Grabbing a glutamate-rich strand with a nanobody

How do you hold a protein surface that is both acidic and greasy? The site here, on a DUF2283 domain-containing protein from Cyanobacteriota, has a strand crowded with glutamates. Beside it lie aromatic and aliphatic side chains, and a lysine sits close by. A binder must answer the negative charge, cover the greasy patches and avoid setting its own positive charges against that lysine.

Target sequence: MKINYNSIEKTAYIELFSSEIIESEEVTSGIVYDFDAQEKIVGIELYHIEKLSIEELKSLYQVLETREEKQQLSDFLTSLIAVQAA

The binder is a nanobody, a single antibody domain that usually grips with three loops, CDR1, CDR2 and CDR3. Its residues are numbered straight along the chain.

Starting binder sequence: QVQLVESGGGLVQAGGSLRLSCAASRRDSSIRKMAWFRQAPGKEREFVAKIRLRYGITTYGDSVKGRFTISRDKGKNTVYLQMDSLKPEDTAVYYCAASLSIDSSDPVGPYDYWGQGTQVTVSS

Here is the predicted structure of the unmutated complex.
């Protein structure tokens, strides 16, 4: 899992797999899931990250399948919250 | 072939609650999405809620967000629509829909199967 964060634009991309994207859906303002032909999530697009609620950020865990992916997300969100609090 | 059967419709007073159910006649592992739509007399069919079965990801129409909850029964192709804080404008026929796996031989639109609908009437 690769996370690419742009702190200036307040955007991030989470790459789960390098499959072809055939459908994208914004499930709430600021969270877009990218799907392959098998409905597998291959990427997550985040924008206006400073406006996402804690509940919206927690919803990202429901699409992660491994403990390693969940830990990487937790590390990212922890660093993000620490920066915003400063 | 899959048949969708809605149930749980009826008459309720404003502010009340109803729970709709939609069951597939057979388990079909190729069903990827299930959704609820509604249509009031003289209006176009309106998207209400969708669930993507692989991850349980839910999406709601703006007019029902915060009041309605779509859920699924694990191990079955059954979905529910919990409708709370009902308003007279929620009065409609509610339709269940399902979408299959996309492949080159069946690149259909959003939904392949539709139920017959169940009437929901909200009195003031």
């Amino acid at each position: 899992m690769k996370i690419n964060y742009n702190s200036i634009e307040k955007t991030a991309y989470i790459e789960l797999f390098s499959s072809e994207i055939i459908e994208s859906e914004e499930v709430t303002s600021g969270i877009v899931y990218d799907f392959d032909a098998q409905e597998k999530i291959v990427g997550i697009e985040l924008y206006h990250i400073e406006k996402l609620s804690i509940e919206e950020l927690k919803s990202l865990y429901q699409v992660l399948e491994t403990r390693e992916e969940k830990q990487q997300l937790s590390d990212f969100l922890t660093s993000l919250i620490a920066v915003q609090a400063a | 072939q899959v048949q969708l059967v809605e149930s749980g419709g009826g008459l309720v007073q404003a502010g009340g609650s109803l729970r709709l159910s939609c069951a597939a006649s057979r388990r079909d592992s190729s069903i990827r999405k299930m959704a609820w739509f509604r249509q009031a007399p003289g209006k176009e069919r309106e998207f209400v809620a969708k669930i993507r079965l692989r991850y349980g990801i839910t999406t709601y129409g703006d007019s029902v967000k915060g009041r309605f909850t779509i859920s699924r029964d694990k191990g079955k192709n059954t979905v529910y629509l919990q409708m709370d804080s009902l308003k007279p404008e929620d009065t409609a026929v509610y339709y269940c829909a399902a979408s299959l796996s996309i492949d080159s031989s069946d690149p259909v639109g959003p939904y392949d199967y539709w139920g017959q609908g169940t009437q929901v009437t909200v009195s003031s």

Every structure and every binding outcome here is computed, not measured, and any of them may be mistaken. Each variant is built on the incumbent, the best design so far, and replaces it only if it is predicted to do better.

Q: Does serine in place of both Arg52 and Tyr55 in CDR2 reduce the binder's affinity for the target?

A: Yes, affinity is predicted to decrease, so the starting design remains the incumbent. Neither version gives a binding pose that can be trusted, so there are no contacts to compare. One possible reason is the loss of the tyrosine's aromatic ring, since serine is small and polar.

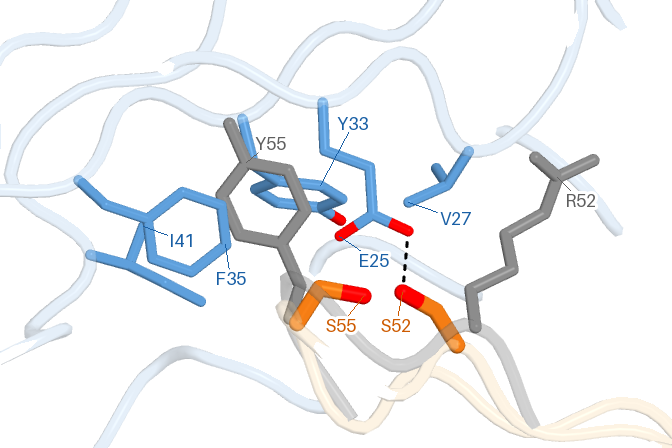
Serine in place of Arg52 and Tyr55, with the old side chains gray, the new ones orange and target residues Glu25, Val27, Tyr33, Phe35 and Ile41 blue; the old binder is laid onto the new pose. Dashes in these pictures mark polar contacts in a single prediction; the text counts only contacts that most of the models share.

Q: Rate leucine in place of Arg52 together with aspartate in place of Tyr55 as positive, negative, or null for affinity.

A: Negative, most likely, by the same predictions, and the incumbent stays. The contacts are again unresolved on both sides. The aspartate is a plausible culprit, because it brings negative charge to a binder facing many glutamates, but the leucine changes at the same time.

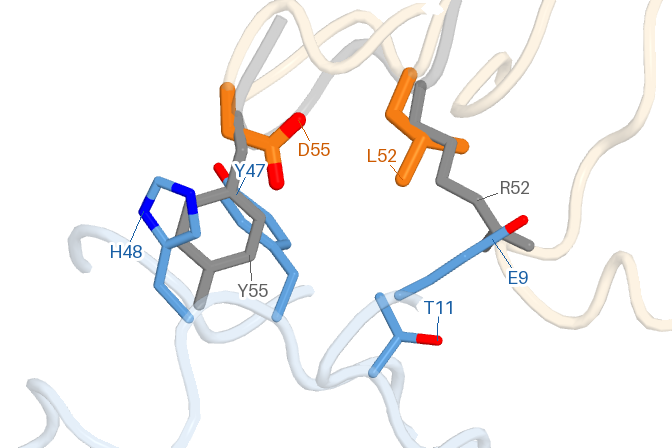
Leucine in place of Arg52 and aspartate in place of Tyr55, with target residues Glu9, Thr11, Tyr47 and His48; the old binder is laid onto the new pose.

Q: Is tryptophan in place of Arg52, with arginine in place of Tyr55, something I'd regret ordering, binding-wise?

A: Probably; binding is predicted to get worse, and the incumbent holds. This pair moves an aromatic side chain to position 52 and a positive charge to position 55. With no reliable pose before or after, the contacts can't say why that fails, though position 55 has again given up its own ring.

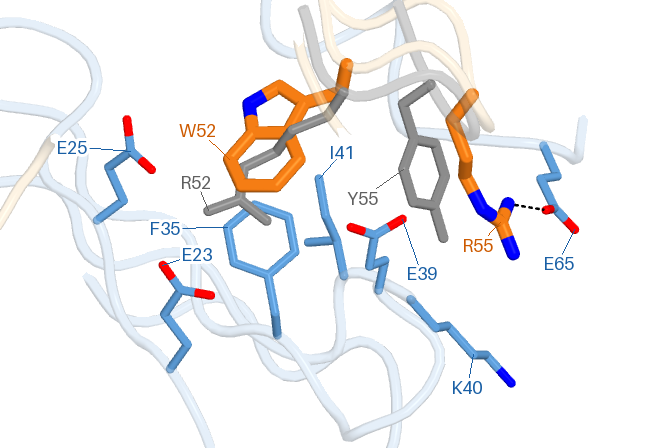
Tryptophan in place of Arg52 and arginine in place of Tyr55, with target residues Glu23, Glu25, Phe35, Glu39, Lys40, Ile41 and Glu65.

Q: Does valine in place of both Arg52 and Ile57 in CDR2 reduce the binder's affinity for the target?

A: Yes, affinity is expected to decrease, and neither edit is kept. At position 57 the change is subtle, from one greasy side chain to a slightly smaller one. At position 52 a long, charged side chain becomes a short, neutral one. Lost size may matter, but no dependable contacts show where.

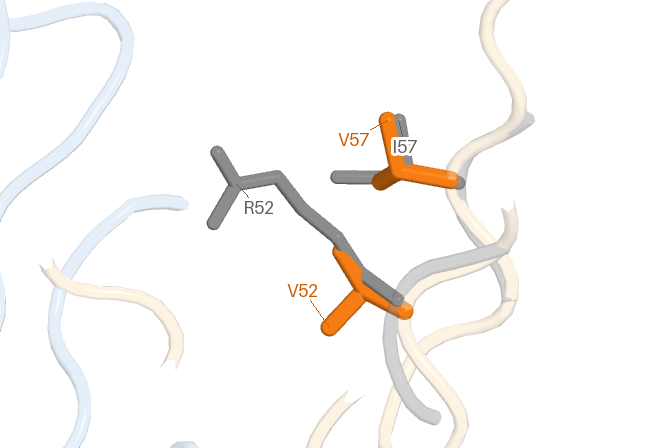
Valine in place of Arg52 and Ile57, the old binder laid onto the new pose; no target residue is close enough to be drawn.

Q: Rate this trio as positive, negative, or null for affinity: asparagine in place of Arg32 in CDR1, threonine in place of Arg54 in CDR2, and glutamate in place of Ile102 in CDR3.

A: Negative, most likely, on the computed ranking, so the incumbent is unchanged. Two positive charges go and a negative one arrives. Against so acidic a surface, the added glutamate may well be repelled, but without a settled pose the three edits can't be told apart.

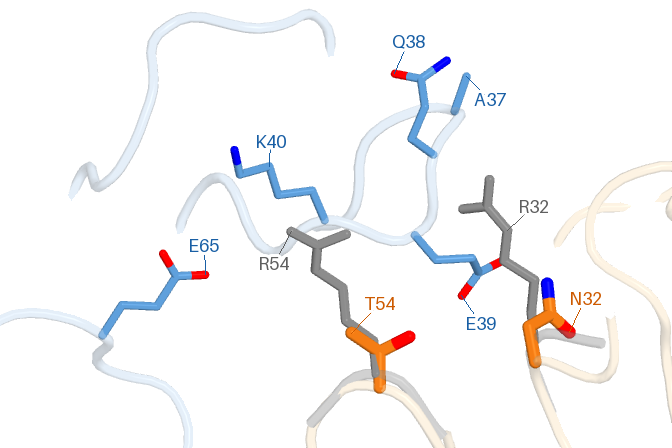
Asparagine in place of Arg32 and threonine in place of Arg54, with target residues Ala37, Gln38, Glu39, Lys40 and Glu65.

Q: Is asparagine in place of Arg54, with phenylalanine in place of Ile102, something I'd regret ordering, binding-wise?

A: Probably; binding is predicted to weaken, and the incumbent stays put. Here position 102 remains greasy but becomes bulkier and aromatic, while position 54 loses its charge. No trustworthy contacts exist for either version, so the result goes unexplained.

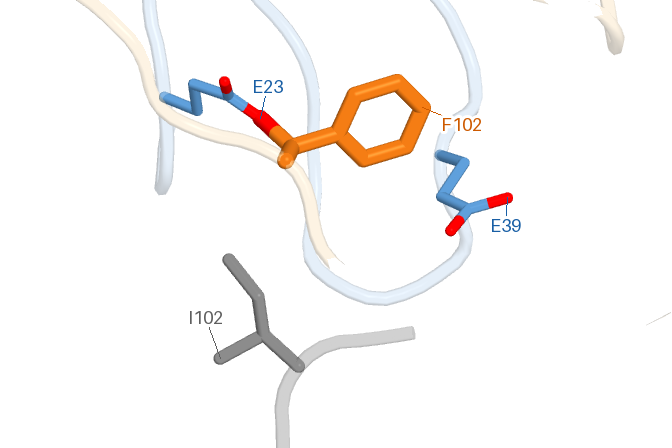
Phenylalanine in place of Ile102, with target residues Glu23 and Glu39; the old binder is laid onto the new pose.

Q: Does phenylalanine in place of Lys33 in CDR1, plus arginine in place of Gly56 in CDR2, reduce the binder's affinity for the target?

A: Yes, affinity is predicted to decrease, and both edits are dropped. One positive charge disappears and another appears elsewhere. Glycine has no side chain, so the long arginine may simply need room that isn't there. That is a guess, as the contacts remain unresolved.

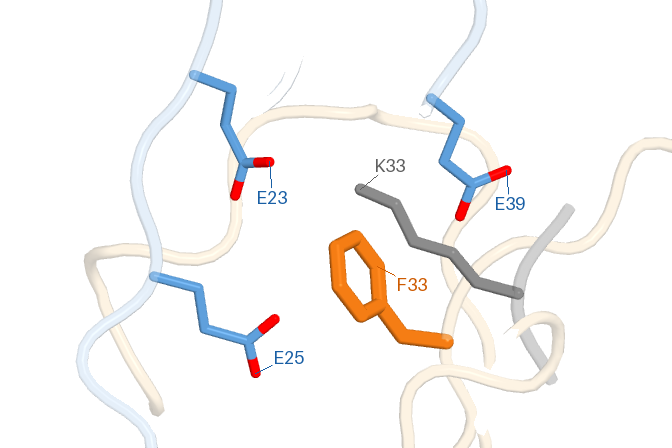
Phenylalanine in place of Lys33, with target residues Glu23, Glu25 and Glu39.

Q: Rate valine in place of Arg32, with alanine in place of Thr58 in CDR2, as positive, negative, or null for affinity.

A: Positive, most likely: this variant is predicted to bind better and becomes the incumbent, carrying both edits forward. It also comes with a pose clear enough to read. Val32 rests against the target's Glu39, while Ala58 has no lasting contact with the target. What Arg32 and Thr58 did before is unknown, so the contacts don't explain the gain.

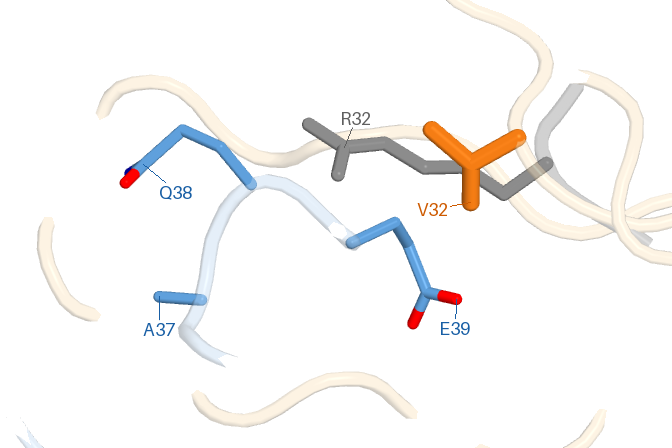
Valine in place of Arg32, with target residues Ala37, Gln38 and Glu39.

Q: Is histidine in place of Val32, with phenylalanine in place of Lys50 in CDR2, something I'd regret ordering, binding-wise?

A: Probably; binding is predicted to get much worse, and the incumbent keeps Val32 and Lys50. In the incumbent, Lys50 forms a salt bridge with the target's Glu25, and Val32 touches Glu39. The variant has no dependable pose. Phenylalanine carries no charge to pair with Glu25, which may account for part of the drop.

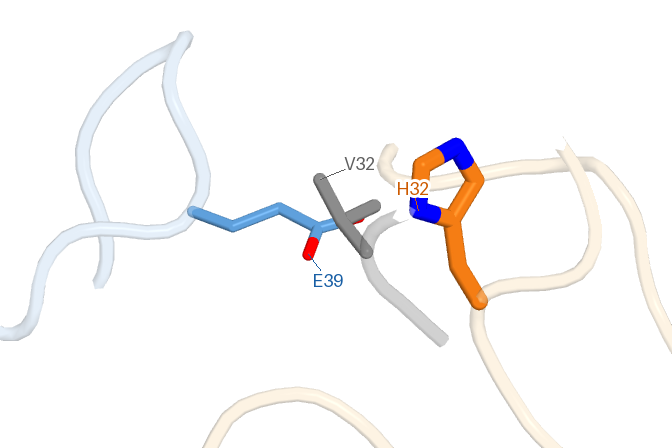
Histidine in place of Val32, with target residue Glu39.

Q: Does histidine in place of Tyr55, with serine in place of Ile57, reduce the binder's affinity for the target?

A: Yes, affinity is predicted to fall sharply, and the incumbent stands. Its Tyr55 lies against Lys40, Ile41 and Val63 of the target, and its side chain hydrogen-bonds to the backbone of Ile41. Ile57 nestles among Val27, Tyr33 and Val63. The variant's pose is unreliable. Serine is too small and polar to replace isoleucine's greasy contact, a likely part of the problem.

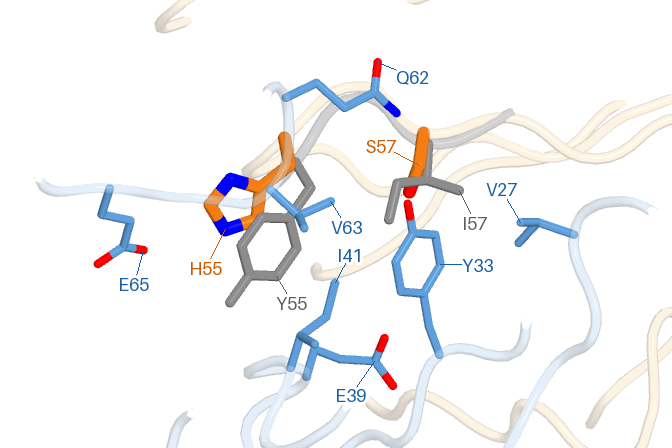
Histidine in place of Tyr55 and serine in place of Ile57, with target residues Val27, Tyr33, Glu39, Ile41, Gln62, Val63 and Glu65; the variant is laid onto the earlier design's pose.

Q: Rate tyrosine in place of both Arg52 and Arg54, with lysine in place of Asp103 in CDR3, as positive, negative, or null for affinity.

A: Positive, most likely; predicted binding improves, and all three edits join the incumbent. Arg52 had salt bridges to Glu23, Glu25 and Glu39 and lay against Phe35; Tyr52 hydrogen-bonds to Glu25 and still covers Phe35. Arg54 had a salt bridge to Glu65 but sat near the like-charged Lys40, whereas Tyr54 hydrogen-bonds to Glu65. Easing that repulsion while keeping Glu65 may help.

Position 103 has no steady target contact before or after. Elsewhere, Tyr55 gains Phe35 and a hydrogen bond from its backbone to Gln62, and Ile57 gains Gln62. In exchange, Lys33 loses its salt bridge to Glu39 and Thr59 its hydrogen bond to Glu25.

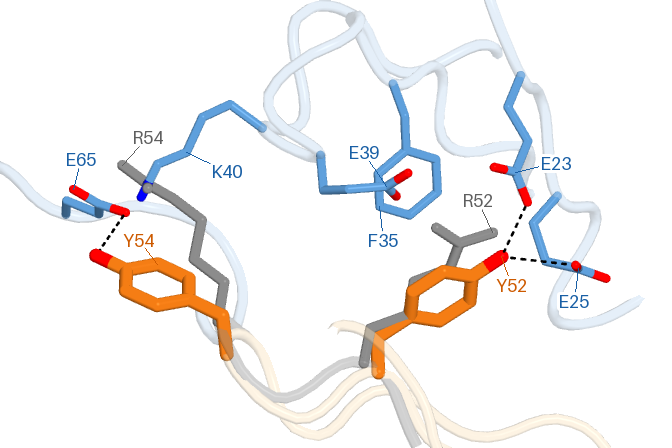
Tyrosine in place of Arg52 and Arg54, with target residues Glu23, Glu25, Phe35, Glu39, Lys40 and Glu65.

Q: Is histidine in place of Tyr55, with leucine in place of Gly56, something I'd regret ordering, binding-wise?

A: Probably; binding is predicted to get much worse, and the incumbent is untouched. Tyr55 now touches Phe35, Lys40, Ile41 and Val63, and keeps its hydrogen bonds to Ile41 and Gln62. Gly56 adds a backbone hydrogen bond to Gln62. No reliable pose survives the edits. Histidine's smaller, more polar ring may cover the greasy residues less well.

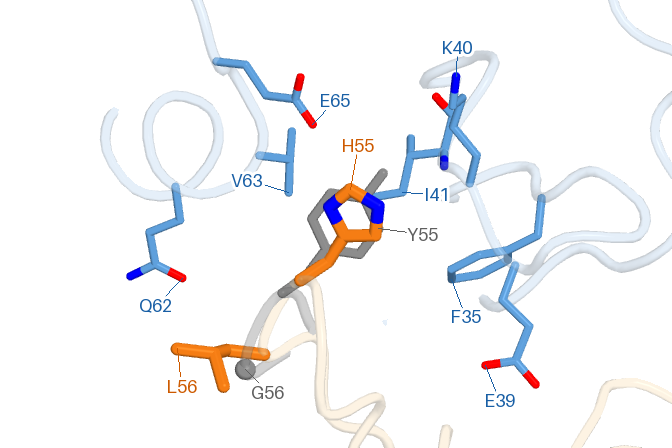
Histidine in place of Tyr55 and leucine in place of Gly56, with target residues Phe35, Glu39, Lys40, Ile41, Gln62, Val63 and Glu65.

Q: Does histidine in place of Tyr54, with arginine in place of Tyr55, reduce the binder's affinity for the target?

A: Yes, affinity is predicted to drop heavily, so both tyrosines stay. Tyr54 had its hydrogen bond to Glu65, and Tyr55 its contacts around Phe35, Lys40, Ile41 and Val63. The variant offers no settled replacement. An arginine at 55 would bring positive charge towards Lys40, a plausible reason for some of the loss.

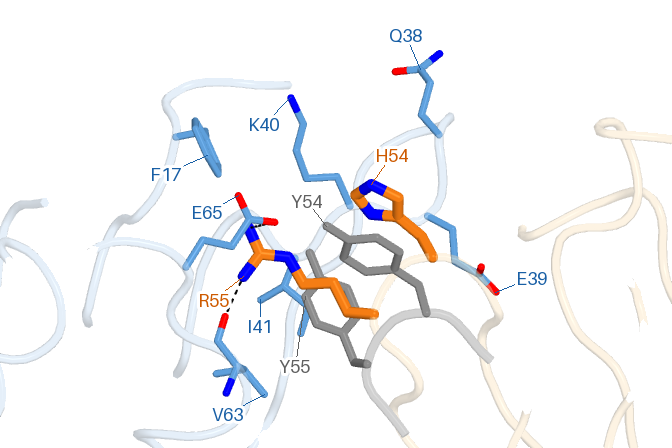
Histidine in place of Tyr54 and arginine in place of Tyr55, with target residues Phe17, Gln38, Glu39, Lys40, Ile41, Val63 and Glu65.

Q: Rate asparagine in place of Val32, threonine in place of Lys50 and lysine in place of Tyr55, made together, as positive, negative, or null for affinity.

A: Negative, most likely, and strongly so in the predictions; the incumbent remains. The edits remove Val32 from Glu39, the Lys50 salt bridge with Glu25, and the Tyr55 ring from its greasy surroundings. Threonine is uncharged and can't restore that salt bridge, but the trio doesn't reveal which loss matters most.

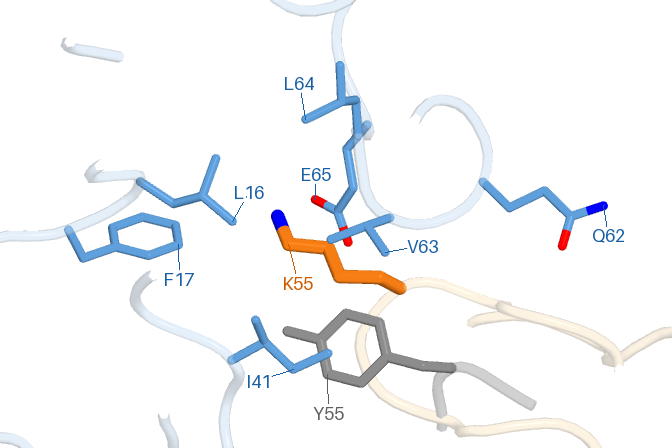
Lysine in place of Tyr55, with target residues Leu16, Phe17, Ile41, Gln62, Val63, Leu64 and Glu65.

Q: Is leucine in place of Tyr55, with lysine in place of Ile57, something I'd regret ordering, binding-wise?

A: Probably; binding is predicted to get far worse, and neither edit is adopted. Leucine is greasy but lacks the tyrosine hydroxyl, so it can't make the side-chain hydrogen bond to Ile41's backbone. Lysine puts a charge where Ile57 met Tyr33 and Gln62. Either could contribute, and the variant has no trustworthy pose to settle it.

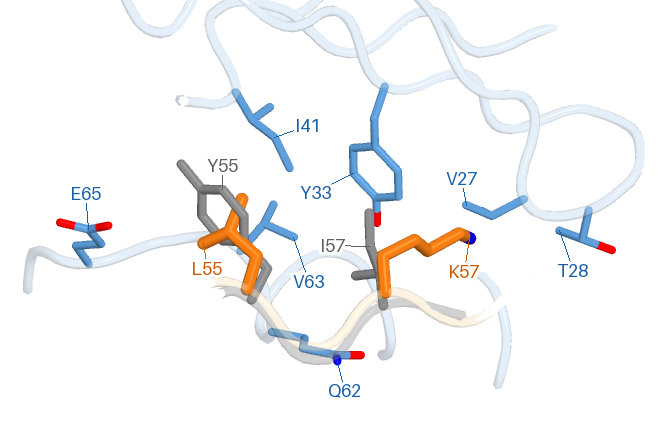
Leucine in place of Tyr55 and lysine in place of Ile57, with target residues Val27, Thr28, Tyr33, Ile41, Gln62, Val63 and Glu65; the variant is laid onto the earlier design's pose.

Q: Does alanine in place of Pro107, with valine in place of Pro110, both in CDR3, reduce the binder's affinity for the target?

A: No, affinity is predicted to increase, and by a large margin, so both edits enter the incumbent. Neither position has a steady target contact before or after. The visible change is nearby: Ser104 now sits against Glu23 and Glu25, and its side chain hydrogen-bonds to the backbone of Ser24. Proline is unusually rigid, so removing two may let the loop settle differently, though the contacts can't prove it.

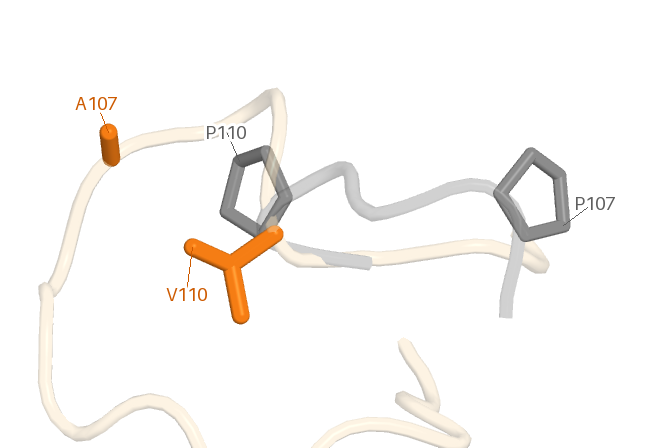
Alanine in place of Pro107 and valine in place of Pro110, the old binder laid onto the new pose; no target residue is close enough to be drawn.

That variant is the best design overall. It carries Val32, Tyr52, Tyr54, Ala58, Lys103, Ala107 and Val110, and is predicted to bind far better than the start.

Final binder sequence: QVQLVESGGGLVQAGGSLRLSCAASRRDSSIVKMAWFRQAPGKEREFVAKIYLYYGIATYGDSVKGRFTISRDKGKNTVYLQMDSLKPEDTAVYYCAASLSIKSSDAVGVYDYWGQGTQVTVSS

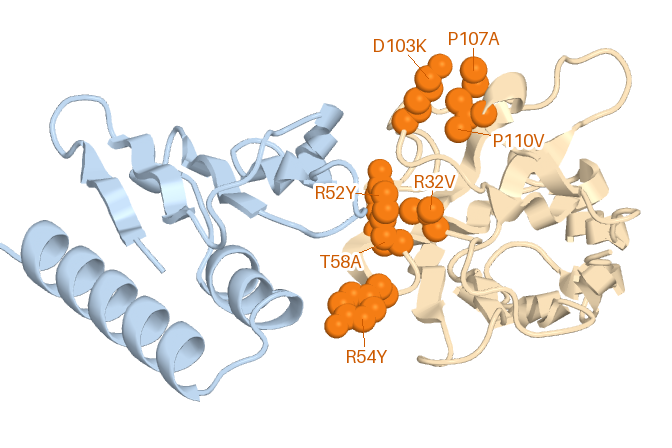
The whole final complex, with the target pale blue, the binder pale orange and the side chains that differ from the start shown as orange spheres.

So what does this target want from a binder? The predictions favor a CDR2 that does most of the gripping. Position 55 wants tyrosine: serine, aspartate, arginine, histidine, lysine and leucine all appear in variants predicted to be worse, though always alongside other edits. Position 57 favors isoleucine, set against Val27, Tyr33 and Gln62; valine, serine and lysine fare worse in their pairings. Position 56 favors glycine over arginine or leucine.

For the acidic strand, keep a positive charge at position 50 to meet Glu25. Tyrosines suit positions 52 and 54, reaching Glu25 and Glu65, but they arrive together with the position 103 edit, so their separate credit is unknown. In CDR1, a small greasy valine at 32 looks better than asparagine or histidine, again in mixed company.

In CDR3, isoleucine at 102 reaches Ile22, Glu23, Phe35 and Glu39, and both glutamate and phenylalanine there come with worse predictions. Ser104 supplies polar contacts to Glu23 and Ser24. Be wary of adding acids opposite the glutamates, of crowding Lys40 with positive charge, and of trading Tyr55 for anything. And don't ignore residues that never touch the target: the proline edits suggest that they can matter too.